Nanobody design against Rap1 GTPase-GDP dissociation stimulator 1

Target sequence: MDNLSDTLKKLKITAADRTEGSLEGCLDCLLQALAQNNAETSEKIQGSGILQLFANLLTPQASCTAKVADIIAEVAKNEFMRIPCVDAGLISPLVQLLNSKDQEVLLQTGRALGNICYDSRKYQDIGDTFTTFKEL

Starting nanobody, numbered sequentially like the target: QVQLVESGGGLVQAGGSLRLSCAASGSISNFLLIGWYRQAPGKQRELVAAIISSGIIFYADSVKGRFTLSRDNAKNTVYLQMNSLKPEDTAVYYCNVLMRGAYWGQGTQVTVSS

Predicted starting complex, target first:
Amino acid sequence: MDNLSDTLKKLKITAADRTEGSLEGCLDCLLQALAQNNAETSEKIQGSGILQLFANLLTPQASCTAKVADIIAEVAKNEFMRIPCVDAGLISPLVQLLNSKDQEVLLQTGRALGNICYDSRKYQDIGDTFTTFKEL
Amino acid sequence: QVQLVESGGGLVQAGGSLRLSCAASGSISNFLLIGWYRQAPGKQRELVAAIISSGIIFYADSVKGRFTLSRDNAKNTVYLQMNSLKPEDTAVYYCNVLMRGAYWGQGTQVTVSS
Repeated sequence: MDNLSDTLKKLKITAADRTEGSLEGCLDCLLQALAQNNAETSEKIQGSGILQLFANLLTPQASCTAKVADIIAEVAKNEFMRIPCVDAGLISPLVQLLNSKDQEVLLQTGRALGNICYDSRKYQDIGDTFTTFKEL
Repeated sequence: QVQLVESGGGLVQAGGSLRLSCAASGSISNFLLIGWYRQAPGKQRELVAAIISSGIIFYADSVKGRFTLSRDNAKNTVYLQMNSLKPEDTAVYYCNVLMRGAYWGQGTQVTVSS
């Protein structure tokens, strides 16, 4: 069993339990794996089903929000991962994070949205649900 | 280093229009996001409209259809055209450019009288 597969399995459990300390360690491992081999790591992330869990972790209250946004930005450097990120429902929570007062969250959110939406023609045709966000 | 100068704010009657301008001094070609935020008295600062590096523009639900964000790259300037203004739009409006750091203007007051 490779270390990345074990990390992804642990991350699924840790995200469900909402255990912040264990979650942070798994996220750091993913960032490191993406830095070493983005294409391979991105494919394993897609195959694991973890992208949908990231949508739930992108909240202004969570301490790991900036790391989750950073991982998404790194995954979305791979053009084949951009539609999977959209299908996982990541755009709406990322857009809401543009109201964050945490400068690191704002930075990583901007990176993630820019990379996911790199080919703007696809998203200009999808409709208003991706380009509108709720006010507080 | 980038400096941002907002202009175009003022007092306007409900139903009126204003155009805000944000002139950047320095290169913003590598921006992640350029946008307009606003802060009304006693409220948190909120995003009004933003363009991301891909060219997609996001609008707050309350301003969609009334506000239009645009850019003039030759002038290094970002605009917010505000039509059908309501008293609820009264706020200080801030220009923001996000790159490796966040750059903010000093704000321009928009006051919409009923």

All structures and outcomes here are model predictions, untested by experiment.

What does F58N/A102G do to the starting nanobody? It is predicted to destabilize the complex severely. The binder's F58, in CDR2, rests against target V95, F130, T131 and F133, and its A102, in CDR3, meets target Q103. The variant cannot be placed reliably. Polar asparagine plausibly suits that greasy patch poorly, though glycine may contribute. The starting design remains the parent, the best so far.

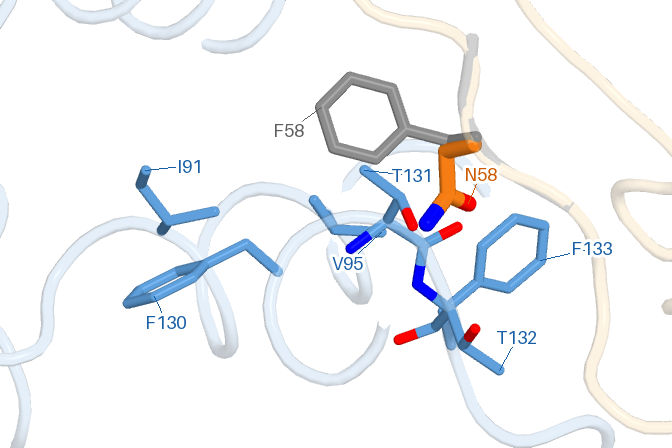
F58N, overlaid on the earlier pose near target V95, F130 and F133, with the old side chain gray, the new one orange and target residues blue. Here and below, any dashes link polar atoms that lie close in one sampled model; some don't hold up in repeat predictions, and the text doesn't count them.

How does A102R fare alone? The predicted effect is negative. Arginine trades alanine's contact with target Q103 for one with L106. A long, charged side chain may be ill suited beside that leucine, and the swap is dropped.

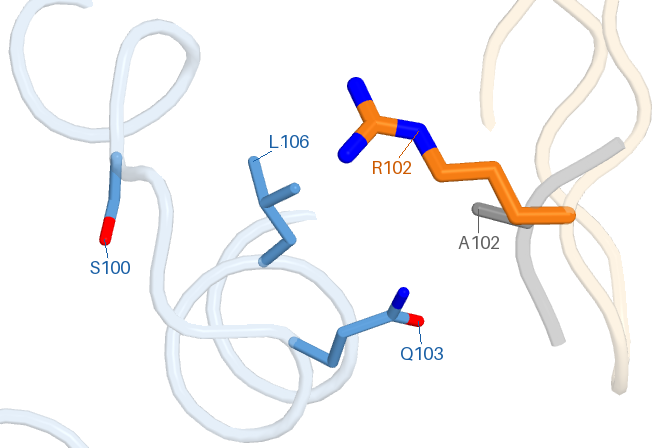
A102R beside target Q103 and L106.

What about L33V/F58M? Predicted binding is essentially unchanged, so the parent stays. In CDR1, valine keeps the contact with target L98. Methionine holds target V95, F130 and F133 but loses T131, while the binder's I56 gains F130. Both positions seem to tolerate another hydrophobic residue.

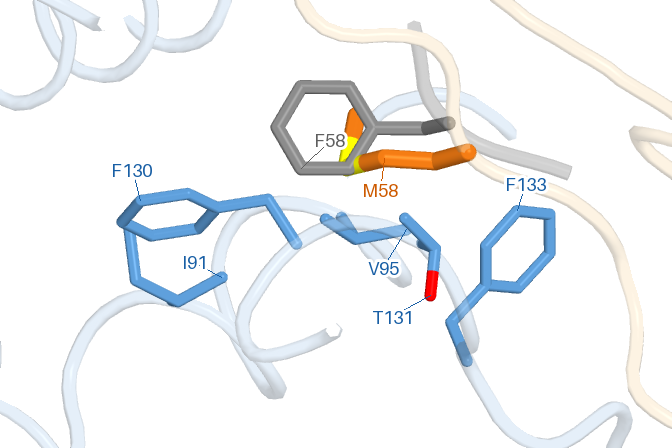
F58M among target V95, F130 and F133.

What happens with L32Y/Y59I? The pair is predicted to boost binding and is carried forward. In CDR1, leucine meets only target R111, whereas tyrosine also covers G110, where the lack of a side chain may leave room for a flat ring. In CDR2, I59 loses Y59's backbone hydrogen bonds to target T131 and F133 and just grazes F130. The binder's W104 gains a hydrogen bond to target Q103. Neither swap can be credited separately.

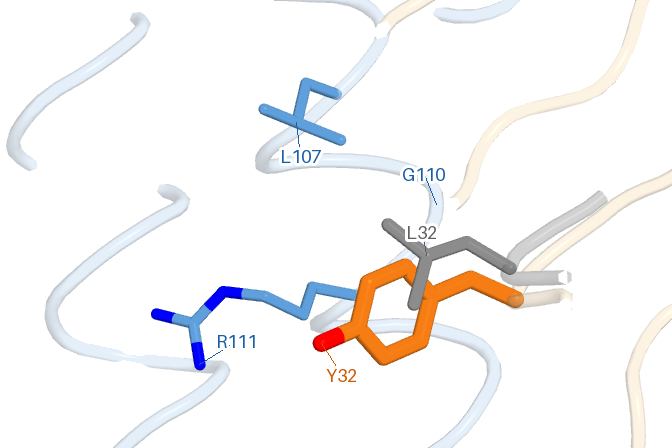
L32Y next to target G110 and R111.

Does Y32H/M99Y change anything on this parent? The predicted effect is neutral, and neither swap is kept. Histidine covers target G110 and R111 as tyrosine does, suggesting a smaller ring can serve. CDR3 position 99 only skims target L107 either way. The binder's Q44 and A102 gain target K101 and Q103 respectively, while its I52 loses L113.

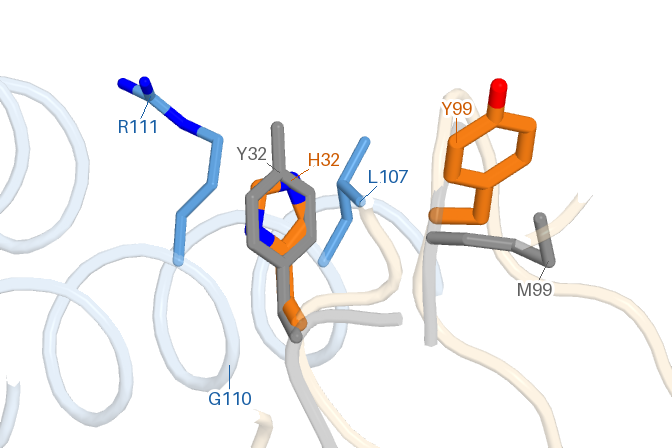
Y32H and M99Y near target L107, G110 and R111.

What comes of S54T/M99I? The variant is far less likely to bind, by the model, and is discarded. In CDR2, S54 hydrogen-bonds to the backbone of target C117 and touches Y118. Threonine touches both but loses the bond, while position 99 still makes only faint contact with target L107. The lost bond is a possible cause, though isoleucine could also affect CDR3's shape.

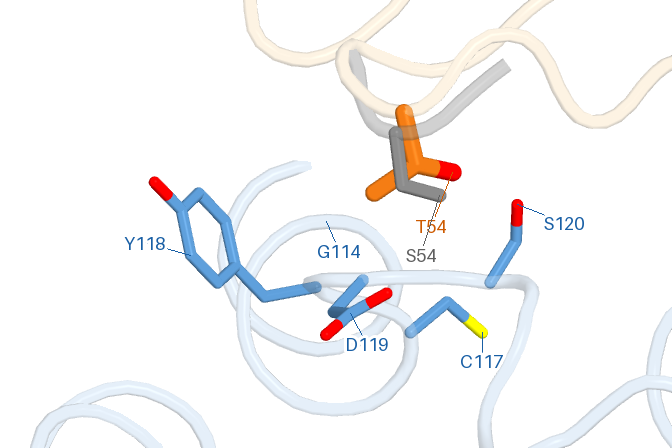
S54T beside target C117 and Y118.

How does L33N/I59Q compare with the parent? It is predicted to diminish binding and is set aside. The binder's L33 sits against target L98, whereas asparagine merely brushes L98 and G110. Position 59 stays peripheral, exchanging a faint contact with target F130 for one with F133. Weakened hydrophobic contact at 33 is the more visible suspect.

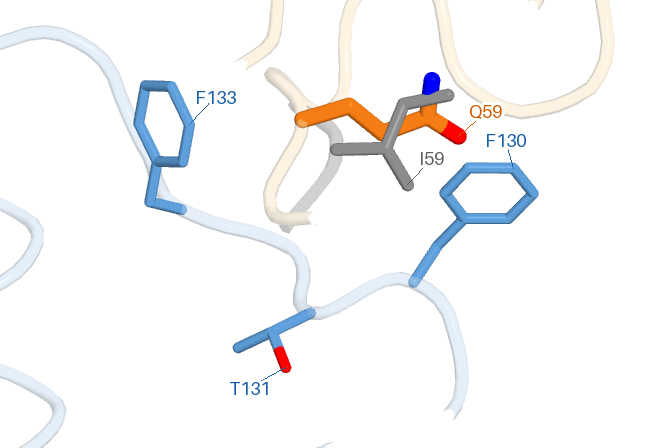
I59Q near target F130 and F133.

What does L98I do in the binder's CDR3? It is predicted to stabilize the complex, and it joins the parent. Leucine here reaches only target L106, while isoleucine spans L106, L107 and G110. Branching closer to the backbone apparently fits this helix surface better. The binder's L33 also gains target G110, although I52 loses target L113 and S54 loses target Y118.

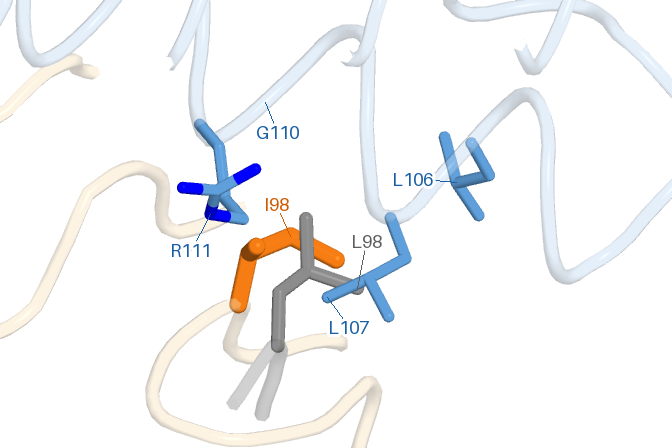
L98I against target L106, L107 and G110.

And I98F at the same position? Binding is predicted to weaken, so isoleucine stays. Phenylalanine keeps target L106 and L107 but touches Q103 instead of G110. Despite gains elsewhere, the binder's L33 loses target G110 and its W104 loses target L106. The ring may be too bulky to settle where isoleucine does.

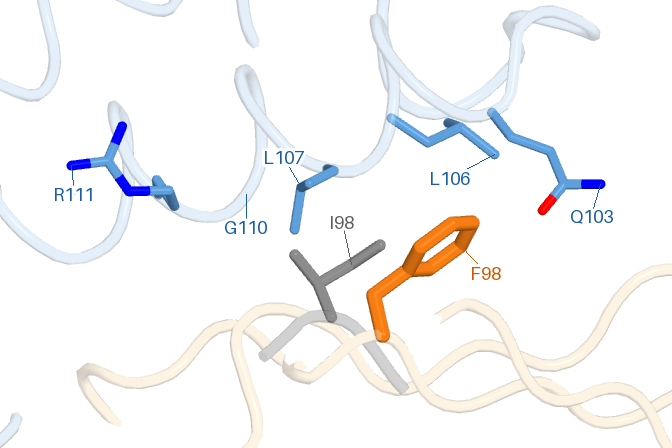
I98F near target Q103, L106, L107 and G110.

What is the effect of Y32W? The variant is less likely to bind, by the model, and is dropped. In this parent, tyrosine lies against target R111 and G114. Tryptophan keeps R111 and exchanges G114 for G110 and N115. The binder's S54 regains target Y118, but L33 loses target G110. Perhaps the larger ring crowds its neighbor.

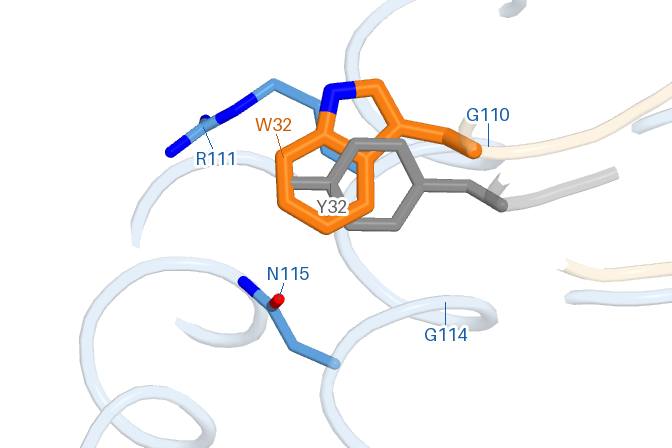
Y32W among target G110, R111, G114 and N115.

Where does S54G/I98W lead? The predicted effect is strongly negative, and the parent stands. The binder's S54 touches target C117, and its I98 spans target L106, L107 and G110, but the variant has no dependable docked position. Excess bulk at 98 would fit the phenylalanine result, although glycine might also loosen CDR2.

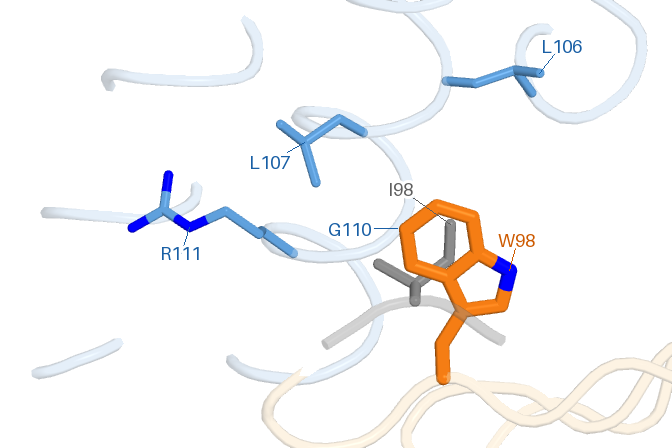
I98W with target L106, L107 and G110.

How does the model judge Y32G/S54H? The pair is predicted to destabilize the complex and is not kept. Glycine gives up tyrosine's hold on target R111 and only grazes G110 and G114. Histidine meets target Y118 instead of C117. The nanobody moves, bringing I52 to target L113 and S53 to target G114, but this apparently does not offset the losses.

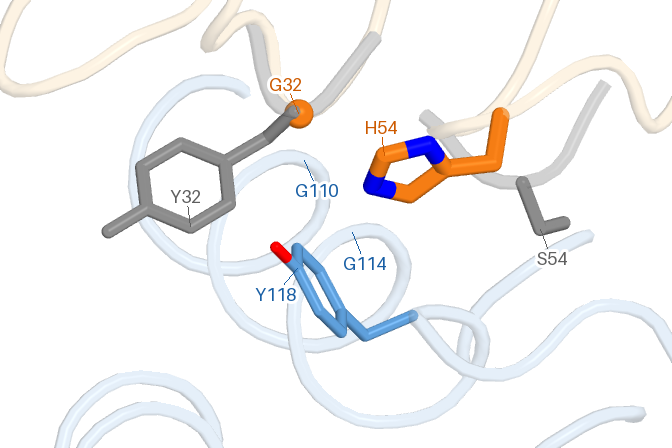
S54H and Y32G near target G110, G114 and Y118, with the old binder overlaid on the new pose.

What about S53Y in CDR2? Predicted binding holds about level, and serine stays. Serine hardly reaches target G114, and tyrosine finds no lasting partner, which may explain why its bulk is tolerated. Nearby, the binder's I52 gains target L113, and the backbone of S54 hydrogen-bonds to target S120.

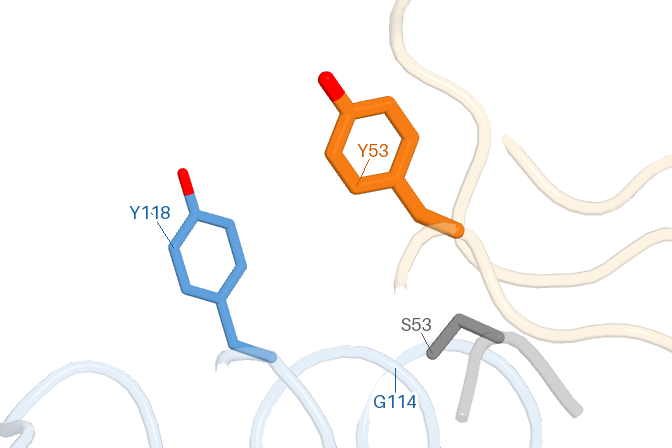
S53Y near target G114 and Y118.

And S53R/G101N? The model predicts no real change, leaving the parent in place. Arginine lies along target G114 and Y118 and hydrogen-bonds to N115, while CDR3 position 101 only skims target L107 before and after. The contacts do not explain why these additions bring no benefit.

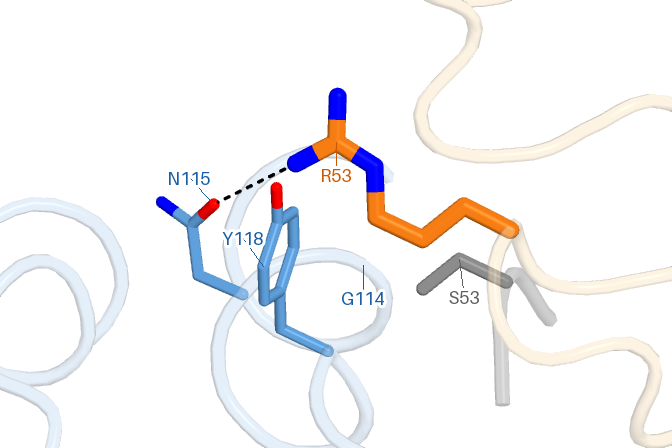
S53R beside target G114, N115 and Y118.

What follows from Y32L/I56S? It is predicted to diminish binding sharply and is discarded. Leucine retains target R111 but not G114. In CDR2, serine replaces I56's contact with target C117 with a hydrogen bond to S120. The nanobody repositions, its L33 and I98 both lose target G110, and W104 loses its bond to target Q103. The new polar contact seems a poor exchange, though either swap could be responsible.

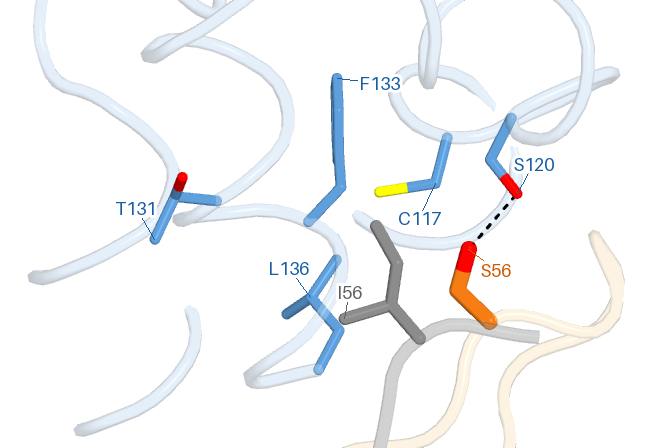
I56S near target C117 and S120.

How does L33W fare? A large drop in binding is predicted, so leucine stays. Tryptophan keeps target L98 but loses G110. The binder's I56 moves from target C117 to F130, and F58 loses target V95, although R45 gains a hydrogen bond to the backbone of target S100. The bulky ring probably disturbs the seating of CDR2.

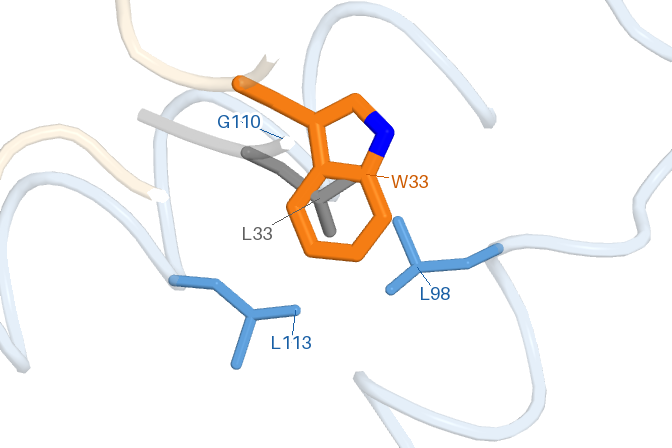
L33W among target L98, G110 and L113.

What does S53N/F58L do? The predicted effect is positive, and both swaps enter the parent. Asparagine sits against target G114, which serine hardly reaches. F58 touches target V95 in the preceding parent, whereas leucine meets F133. The nanobody settles differently, and its I52 regains target L113. A smaller hydrophobic residue at 58 may permit this, but the swaps are not tested apart.

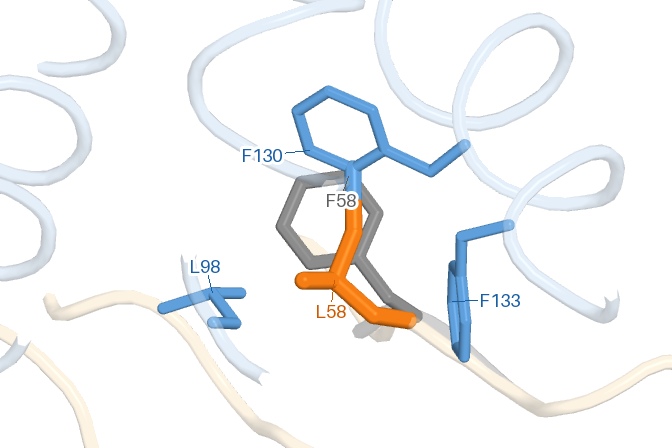
F58L near target L98, F130 and F133, with the old binder overlaid on the new pose.

What happens with I56S/I98L? The pair is predicted to weaken binding, and both isoleucines stay. I56 spans target C117, I126 and F130, while serine keeps only F130. At binder position 98, leucine retains target L106 but loses L107 and G110. As the nanobody moves, I52 loses target C117 and D61 gains a hydrogen bond to target T132. Both swaps reduce hydrophobic contact, a likely reason for the decline.

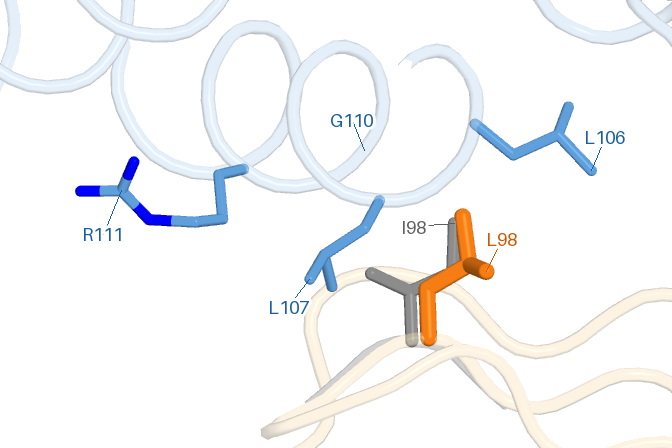
I98L beside target L106, L107 and G110.

The best design carries L32Y/S53N/F58L/Y59I/L98I. By the model, it is far more likely to bind than the start, and its interface is predicted with confidence.

Final sequence: QVQLVESGGGLVQAGGSLRLSCAASGSISNFYLIGWYRQAPGKQRELVAAIINSGIILIADSVKGRFTLSRDNAKNTVYLQMNSLKPEDTAVYYCNVIMRGAYWGQGTQVTVSS

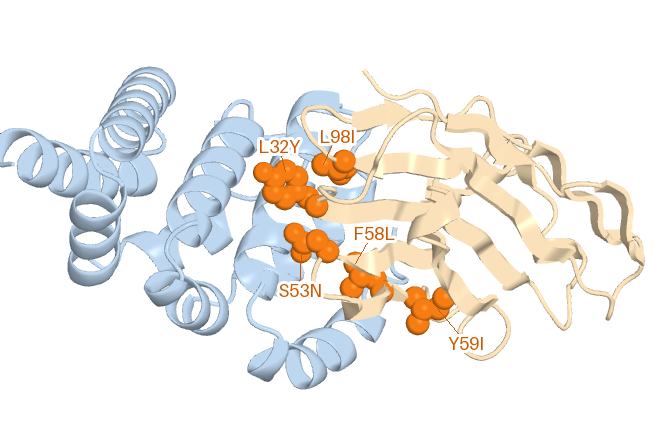
The final complex, with the target pale blue, the binder pale orange and side chains that differ from the start as orange spheres.

What does this target want from a binder? The predictions favor medium-sized hydrophobic side chains: isoleucine at binder position 98 against target L106, L107 and G110, and leucine or valine at 33 against target L98. In CDR2, they favor I52 and I56 around target L113, C117, I126 and F130, and a hydrophobic residue at 58, with leucine meeting target F133 in the best design.

They also favor a modest ring at 32, tyrosine or histidine, over target G110 and R111, and serine at 54, bonded to the backbone of target C117. Position 53 is permissive. The unchanged framework residues Y37, Q44, L47 and W104 supply hydrogen bonds to target L98, K101, N99 and Q103, respectively.

The predictions argue against tryptophan at binder positions 32 and 33, aromatic bulk at 98 and arginine at 102. Small polar residues at 33, 56 or 58, and replacements for S54, also look unfavorable, though that evidence comes only from paired swaps.